A methionine wedged between two loop cysteines marked the binding site on the target, a 2Fe-2S iron-sulfur cluster-binding protein from Hyphomicrobiales. The binder was a nanobody, numbered sequentially along its chain. All structures and changes in binding were computed, and none was tested by experiment.

Target sequence: MTTITFIQPDGAAREVVAKPGESGMQAATRAGVEGIIGECGGSCMCATCHVEVAPQDIGRLPPRDDIEQEMLESILTDVPEGSRLCCQIKLVPELDGLVLHVVEIAG

Starting nanobody: EVQLVESGGGVVQPGGSLRLSCVASRIDLHKHATAWYRQTPGNQRDWLATIGKKGHTGYADSVKGRFTVSRDNAKNTVYLQMNSLRPEDTALYYCRDMLHGYWGQGTLVTVSS

Backbone model:
Amino acid sequence: MTTITFIQPDGAAREVVAKPGESGMQAATRAGVEGIIGECGGSCMCATCHVEVAPQDIGRLPPRDDIEQEMLESILTDVPEGSRLCCQIKLVPELDGLVLHVVEIAG
Amino acid sequence: EVQLVESGGGVVQPGGSLRLSCVASRIDLHKHATAWYRQTPGNQRDWLATIGKKGHTGYADSVKGRFTVSRDNAKNTVYLQMNSLRPEDTALYYCRDMLHGYWGQGTLVTVSS
């Protein structure tokens, strides 16, 4: 069982129990997490699944692939170490307790 | 001030094609991601397609294979080529600058016999 905590833009925490094979985006949208909209189908090109991974959890994730990196560079002037598009995060049991801070696009 | 201006909308029969344009001023579209959205009355805007700063593209499943996003950096313009149009593609189409979240005013596409 994999439980993820999303910190919504207003600071409110939302705990979500992942279903097998879900990405961070899929779990967030199913649970109604504010700020995660996503219809990108896992292409990471909609940027509506942008999260900052809690500092203690950054090392638990595989590195960004080239498309995720380009998209983050296309929506941020600087890309913090913990910036991820959560459609690219597969929620495996090893990630139980992961904390993701939801980021909204300005405007 | 930053402006995004969509154009190219109109009335077209099912199966037809249109090319939409999004011209930007005071922001360089090649330095950021630009996306296309559409909206029907009473509904939220739906994401359709994005082009990133290095030219990678992504599409919503509903339009994949029918719509193509592209960019002309010299004209500071992003295009949406829409082929095989269907009545359900009728909507107000917007472009969006994904760095700052600026929207255009929208251009209307109507697909009707």

Initially, nanobody W47 and T50 met the target loop around M45, while A33, K53, K54 and H56 faced the helix carrying target E70 and S74. Each trial mutated the baseline, the best nanobody up to that point.

## Trial 1

A33M was predicted to impair binding. In CDR1, A33 had rested against target S74, with a hydrogen bond joining their backbones. The variant could not be placed reliably, perhaps because such a close approach left little room for methionine.

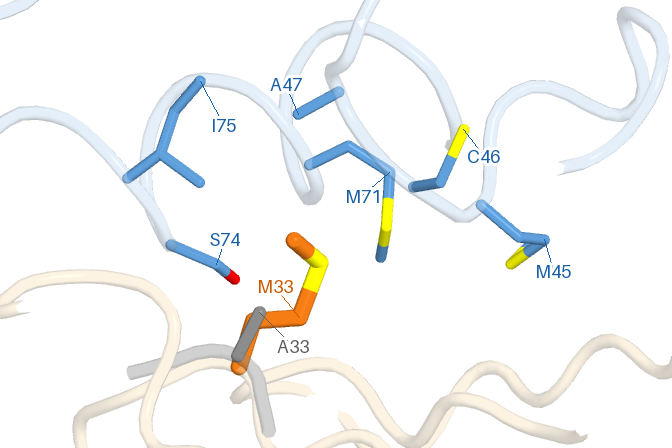
A33M near target M45, M71 and S74, with the old side chain in gray, the new one in orange and target residues in blue. Dashes in these pictures mark polar contacts in a single prediction; a bond that most other predictions lack is treated as absent in the text.

## Trial 2

With H56Y/L99I, predicted binding was essentially unchanged. In CDR2, tyrosine gave up the hydrogen bonds of H56 to target E70 and lay against target M45 and I67 instead. In CDR3, isoleucine kept target I75 but lost L76 and T77. New packing, including framework Y37 against target E39, may have offset these losses. Neither mutation was kept.

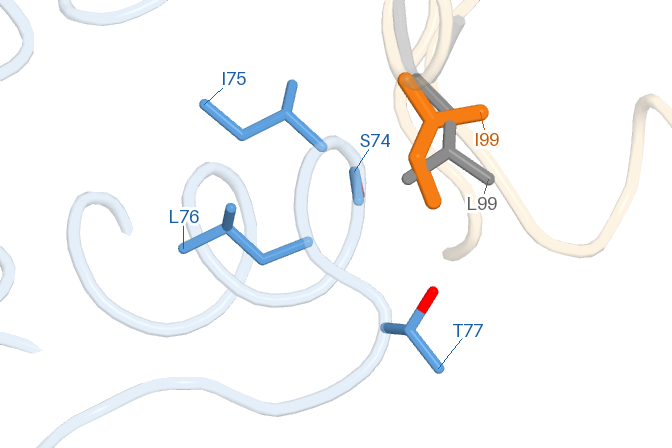
L99I beside target I75, L76 and T77.

## Trial 3

K53T/R96Y was a much poorer predicted binder. K53 in CDR2 had lain along target E73 and S74, and R96 in CDR3 against target I105. Both long, flexible cations gave way to stiffer neutral residues, but no credible complex emerged to show which change mattered.

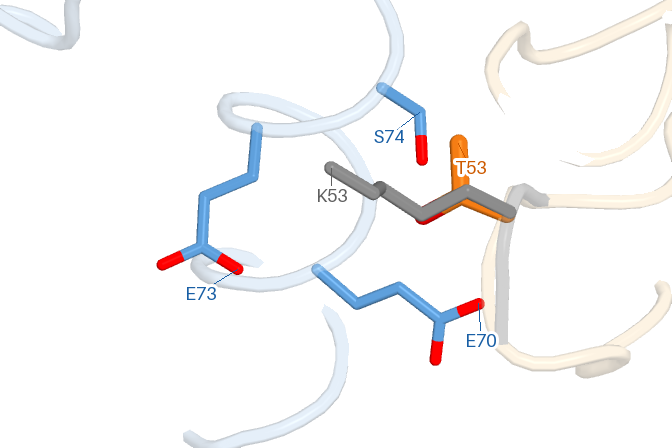
K53T near target E70, E73 and S74, with the variant overlaid on the earlier design's pose.

## Trial 4

R96S/L99I was predicted to be severely damaging, and its binding mode was uncertain. Serine was probably too short to replace the arginine against target I105. The earlier tolerance of L99I cast suspicion on R96S, although the partner mutation had differed.

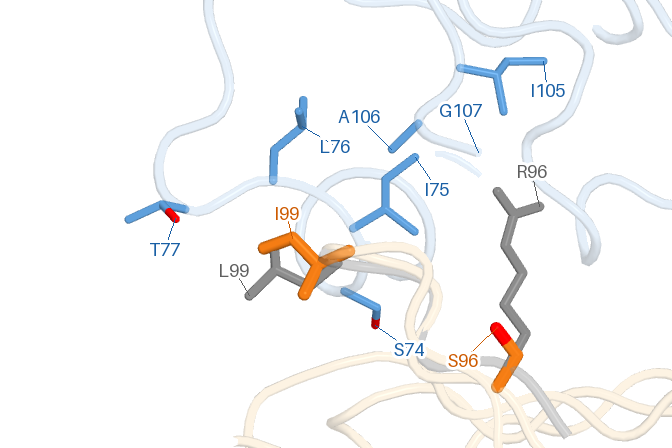
L99I and R96S near target I75, T77 and I105.

## Trial 5

Predicted binding was sharply reduced by A33S/L99G. Serine added a hydroxyl at the close approach to target S74, while glycine removed the side chain that had touched target I75, L76 and T77 and may have loosened CDR3. Without a dependable model, the effects could not be separated.

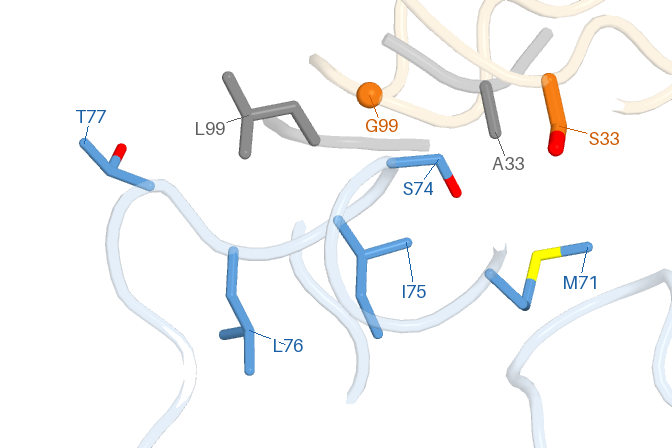
L99G and A33S near target M71, S74 and I75.

## Trial 6

T50R/K54R was predicted to be very harmful and gave no convincing complex. In CDR2, T50 had hydrogen-bonded to the backbone of target M45 and packed against M45 and M71. A long, charged residue plausibly suited this spot badly. K54R, beside target E70, was chemically milder, but was not isolated.

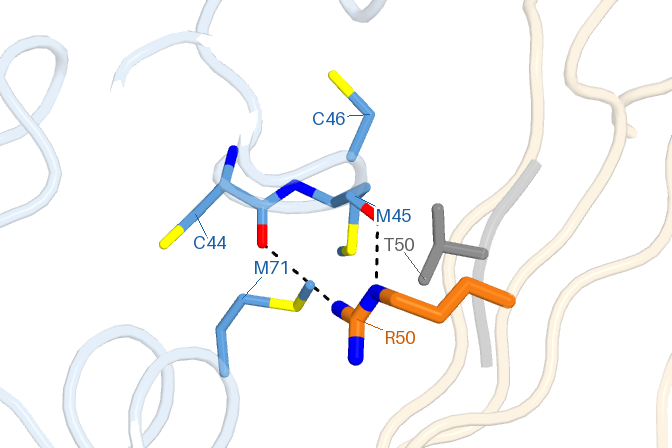
T50R among target M45, C46 and M71.

## Trial 7

H32N/T50D was a far poorer predicted binder, with no reliable placement. H32 in CDR1 had only grazed target S74. Aspartate at position 50 was close to threonine in size, so the cost may have come from putting a charge against target M45 and M71.

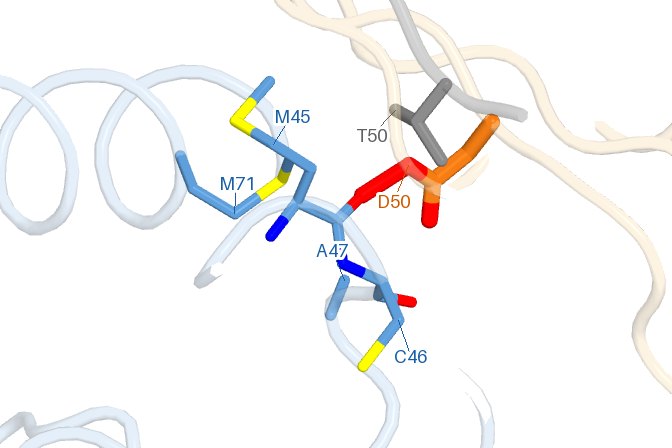
T50D facing target M45, C46 and M71.

## Trial 8

G55Q/G101S was predicted to impair binding. G55 in CDR2 had merely brushed target E70, and G101 in CDR3 target I105, A106 and G107. These faint contacts did not explain the result, and the variant's position was unresolved. Either loop may have needed the backbone freedom of glycine.

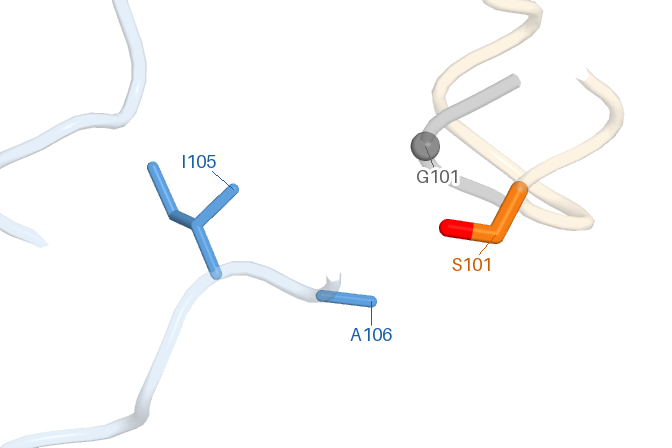
G101S near target I105 and A106.

## Trial 9

For T57S/L99D, predicted binding was reduced. T57 in CDR2 had hardly reached target M45, whereas L99 had packed against target I75, L76 and T77. A carboxylate seemed ill suited to that largely nonpolar patch, though no trustworthy complex was available to support this.

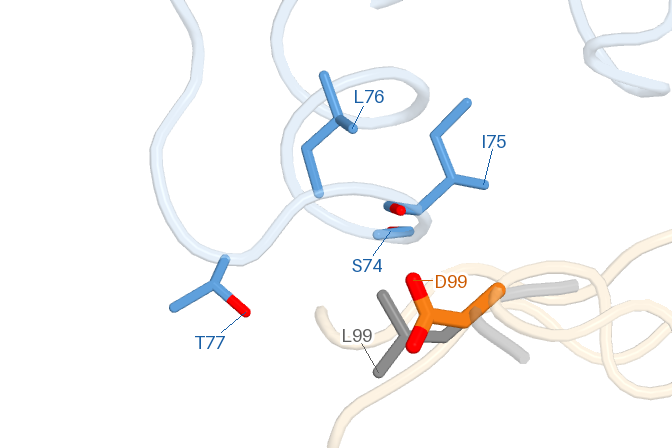
L99D beside target I75, L76 and T77.

## Trial 10

K54F/Y59F was predicted to be tolerated, without a gain. Phenylalanine at position 54 still lay against target E70 but lost the backbone hydrogen bond, and position 59 made no lasting contact either way. The lysine's charge was apparently dispensable. The starting design remained the baseline.

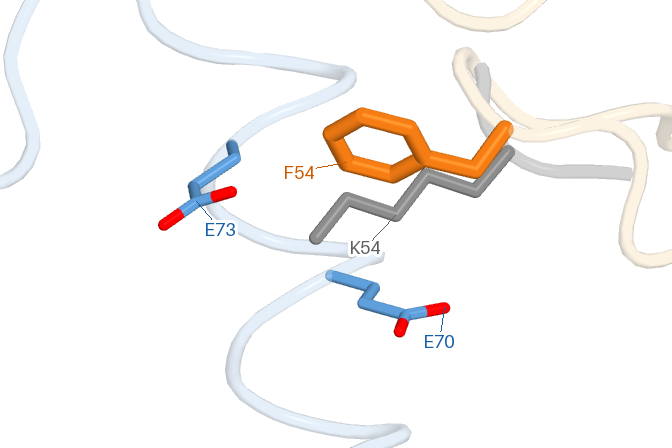
K54F next to target E70 and E73.

## Trial 11

H32Y/K54R was a better predicted binder and became the baseline. Y32 packed against target S74, which histidine had only grazed. R54 kept the lysine's contacts and added salt bridges to target E70 and E73, its broad guanidinium being suited to glutamates one helical turn apart. Either mutation could have contributed, and the result further implicated T50R in trial 6.

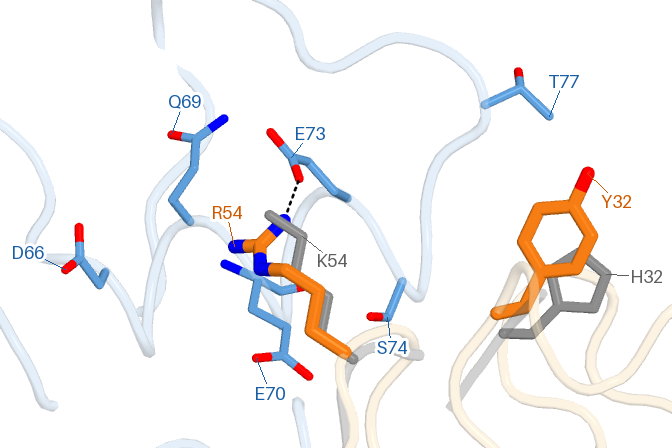
K54R and H32Y near target E70, E73 and S74.

## Trial 12

L99A was predicted to improve binding and was carried forward. Alanine retained only target I75 from the leucine's patch. Nanobody M98 now reached target C46, while Y32 and A33 eased away from target S74. The smaller side chain may have let CDR3 settle toward the cysteine loop.

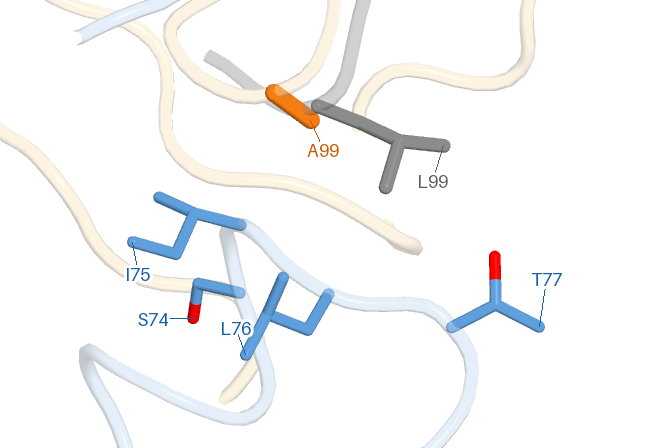
L99A beside target I75, L76 and T77.

## Trial 13

G52I/M98L was predicted to be advantageous and formed the next baseline. In CDR2, G52 had scarcely met the target, whereas isoleucine packed against target M45 and E70. Leucine preserved the contact with target C46. Added nonpolar packing may have outweighed lost contacts, including that of nanobody T50 with target M71, but neither mutation was tested alone.

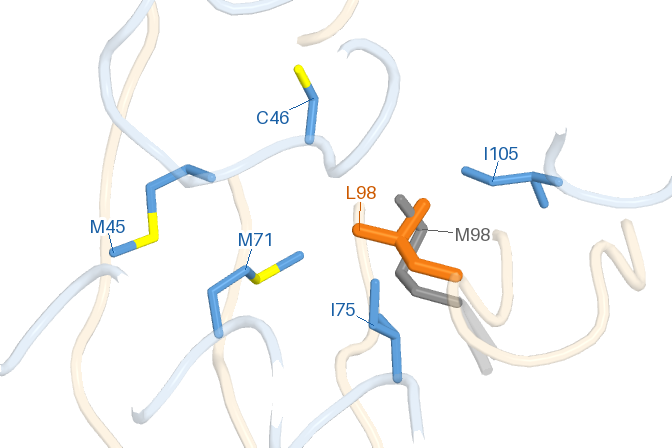
M98L near target C46, M71 and I75.

## Trial 14

I52Q/R96V left predicted binding about the same and was not adopted. Glutamine kept the isoleucine's packing, added target M71 and hydrogen-bonded to the backbone of target C44. Nanobody R45 gained a salt bridge with target E39, while L98 moved from target C46 to M71. Valine made no steady contact, but R96 had by then become peripheral, which may explain the contrast with trials 3 and 4.

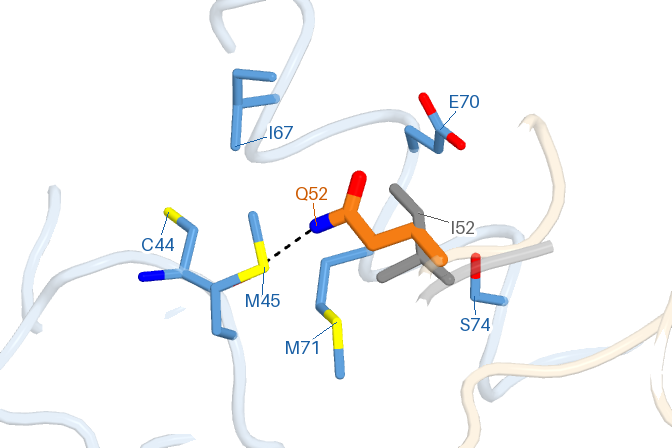
I52Q among target C44, M45, E70 and M71.

## Trial 15

Predicted binding was greatly reduced with I52G/L98A. Glycine surrendered the packing against target M45 and E70, and alanine lost target C46, only skimming I75. Earlier baselines had managed with G52 alongside M98, so the size of the drop suggested that position 98 needed a substantial side chain.

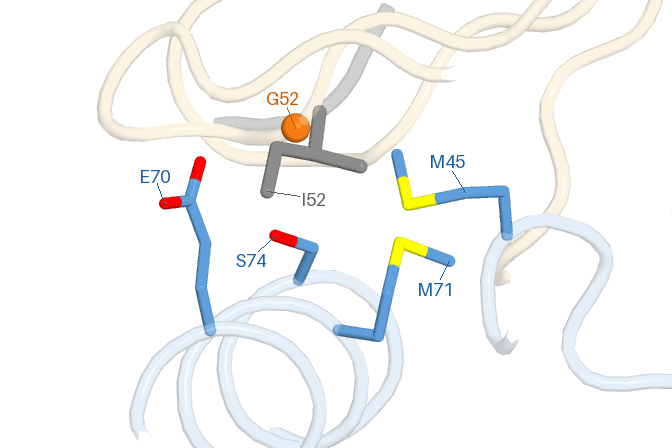
I52G near target M45, E70 and S74.

## Trial 16

Y32F/T50E was a poorer predicted binder. F32 packed against target S74. E50 touched target M45 and M71 but lacked the threonine's hydrogen bond to the M45 backbone. Nanobody H56 also lost its hydrogen bond to target E70, and L98 left target C46. As in trials 6 and 7, a charge at position 50 was the likely, though unisolated, cause.

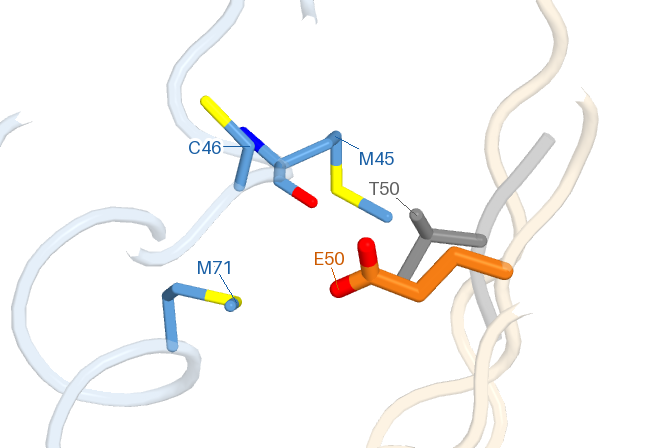
T50E facing target M45, C46 and M71.

## Trial 17

R54K/A99W was predicted to be harmful. Lysine still lay against target E70 but lost the salt bridge to E73. Tryptophan exchanged packing on target I75 for a hydrogen bond to T77, and its bulk may have undone the fit that alanine allowed. The baseline was retained.

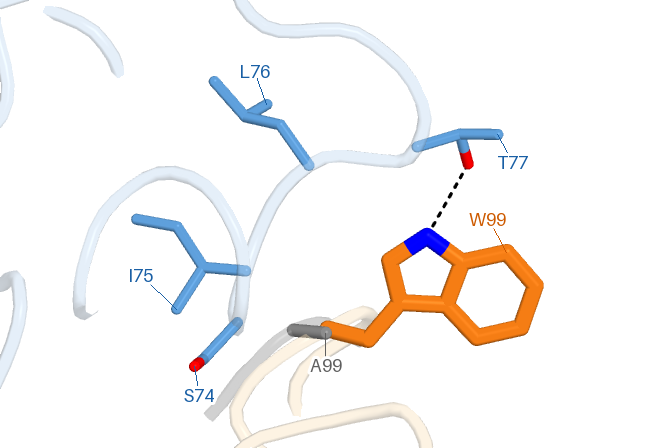
A99W beside target I75, L76 and T77.

## Final design and target preferences

The best design came from trial 13 and carried H32Y/G52I/K54R/M98L/L99A. It was a far better predicted binder than the start, with a confidently modeled interface.

Final nanobody: EVQLVESGGGVVQPGGSLRLSCVASRIDLHKYATAWYRQTPGNQRDWLATIIKRGHTGYADSVKGRFTVSRDNAKNTVYLQMNSLRPEDTALYYCRDLAHGYWGQGTLVTVSS

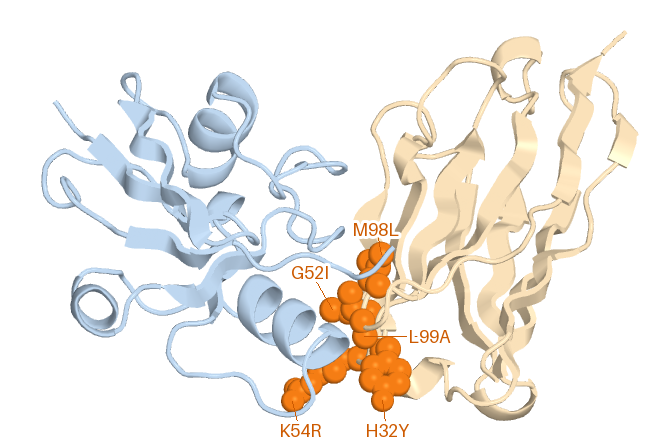
The final complex, with the target in pale blue, the nanobody in pale orange and side chains differing from the start as orange spheres.

At the target's cysteine loop, the predictions favored nanobody T50 hydrogen-bonded to the M45 backbone, isoleucine or glutamine at position 52 against M45, and a sizable nonpolar residue such as L98 against C46. Framework W47 covered target E39, C40 and M45, and Y37 hydrogen-bonded to E39, though neither was varied.

Along the target helix, they favored R54 beside E70 and E73, a small A33 against the S74 backbone, and a small, nonpolar A99 at I75. Nanobody K53 and H56 added hydrogen bonds to target S74 and E70, respectively.

The predictions disfavored methionine at nanobody position 33. Less certainly, since these mutations came in pairs, they argued against charge at 50, alanine at 98, and glycine, aspartate or tryptophan at 99.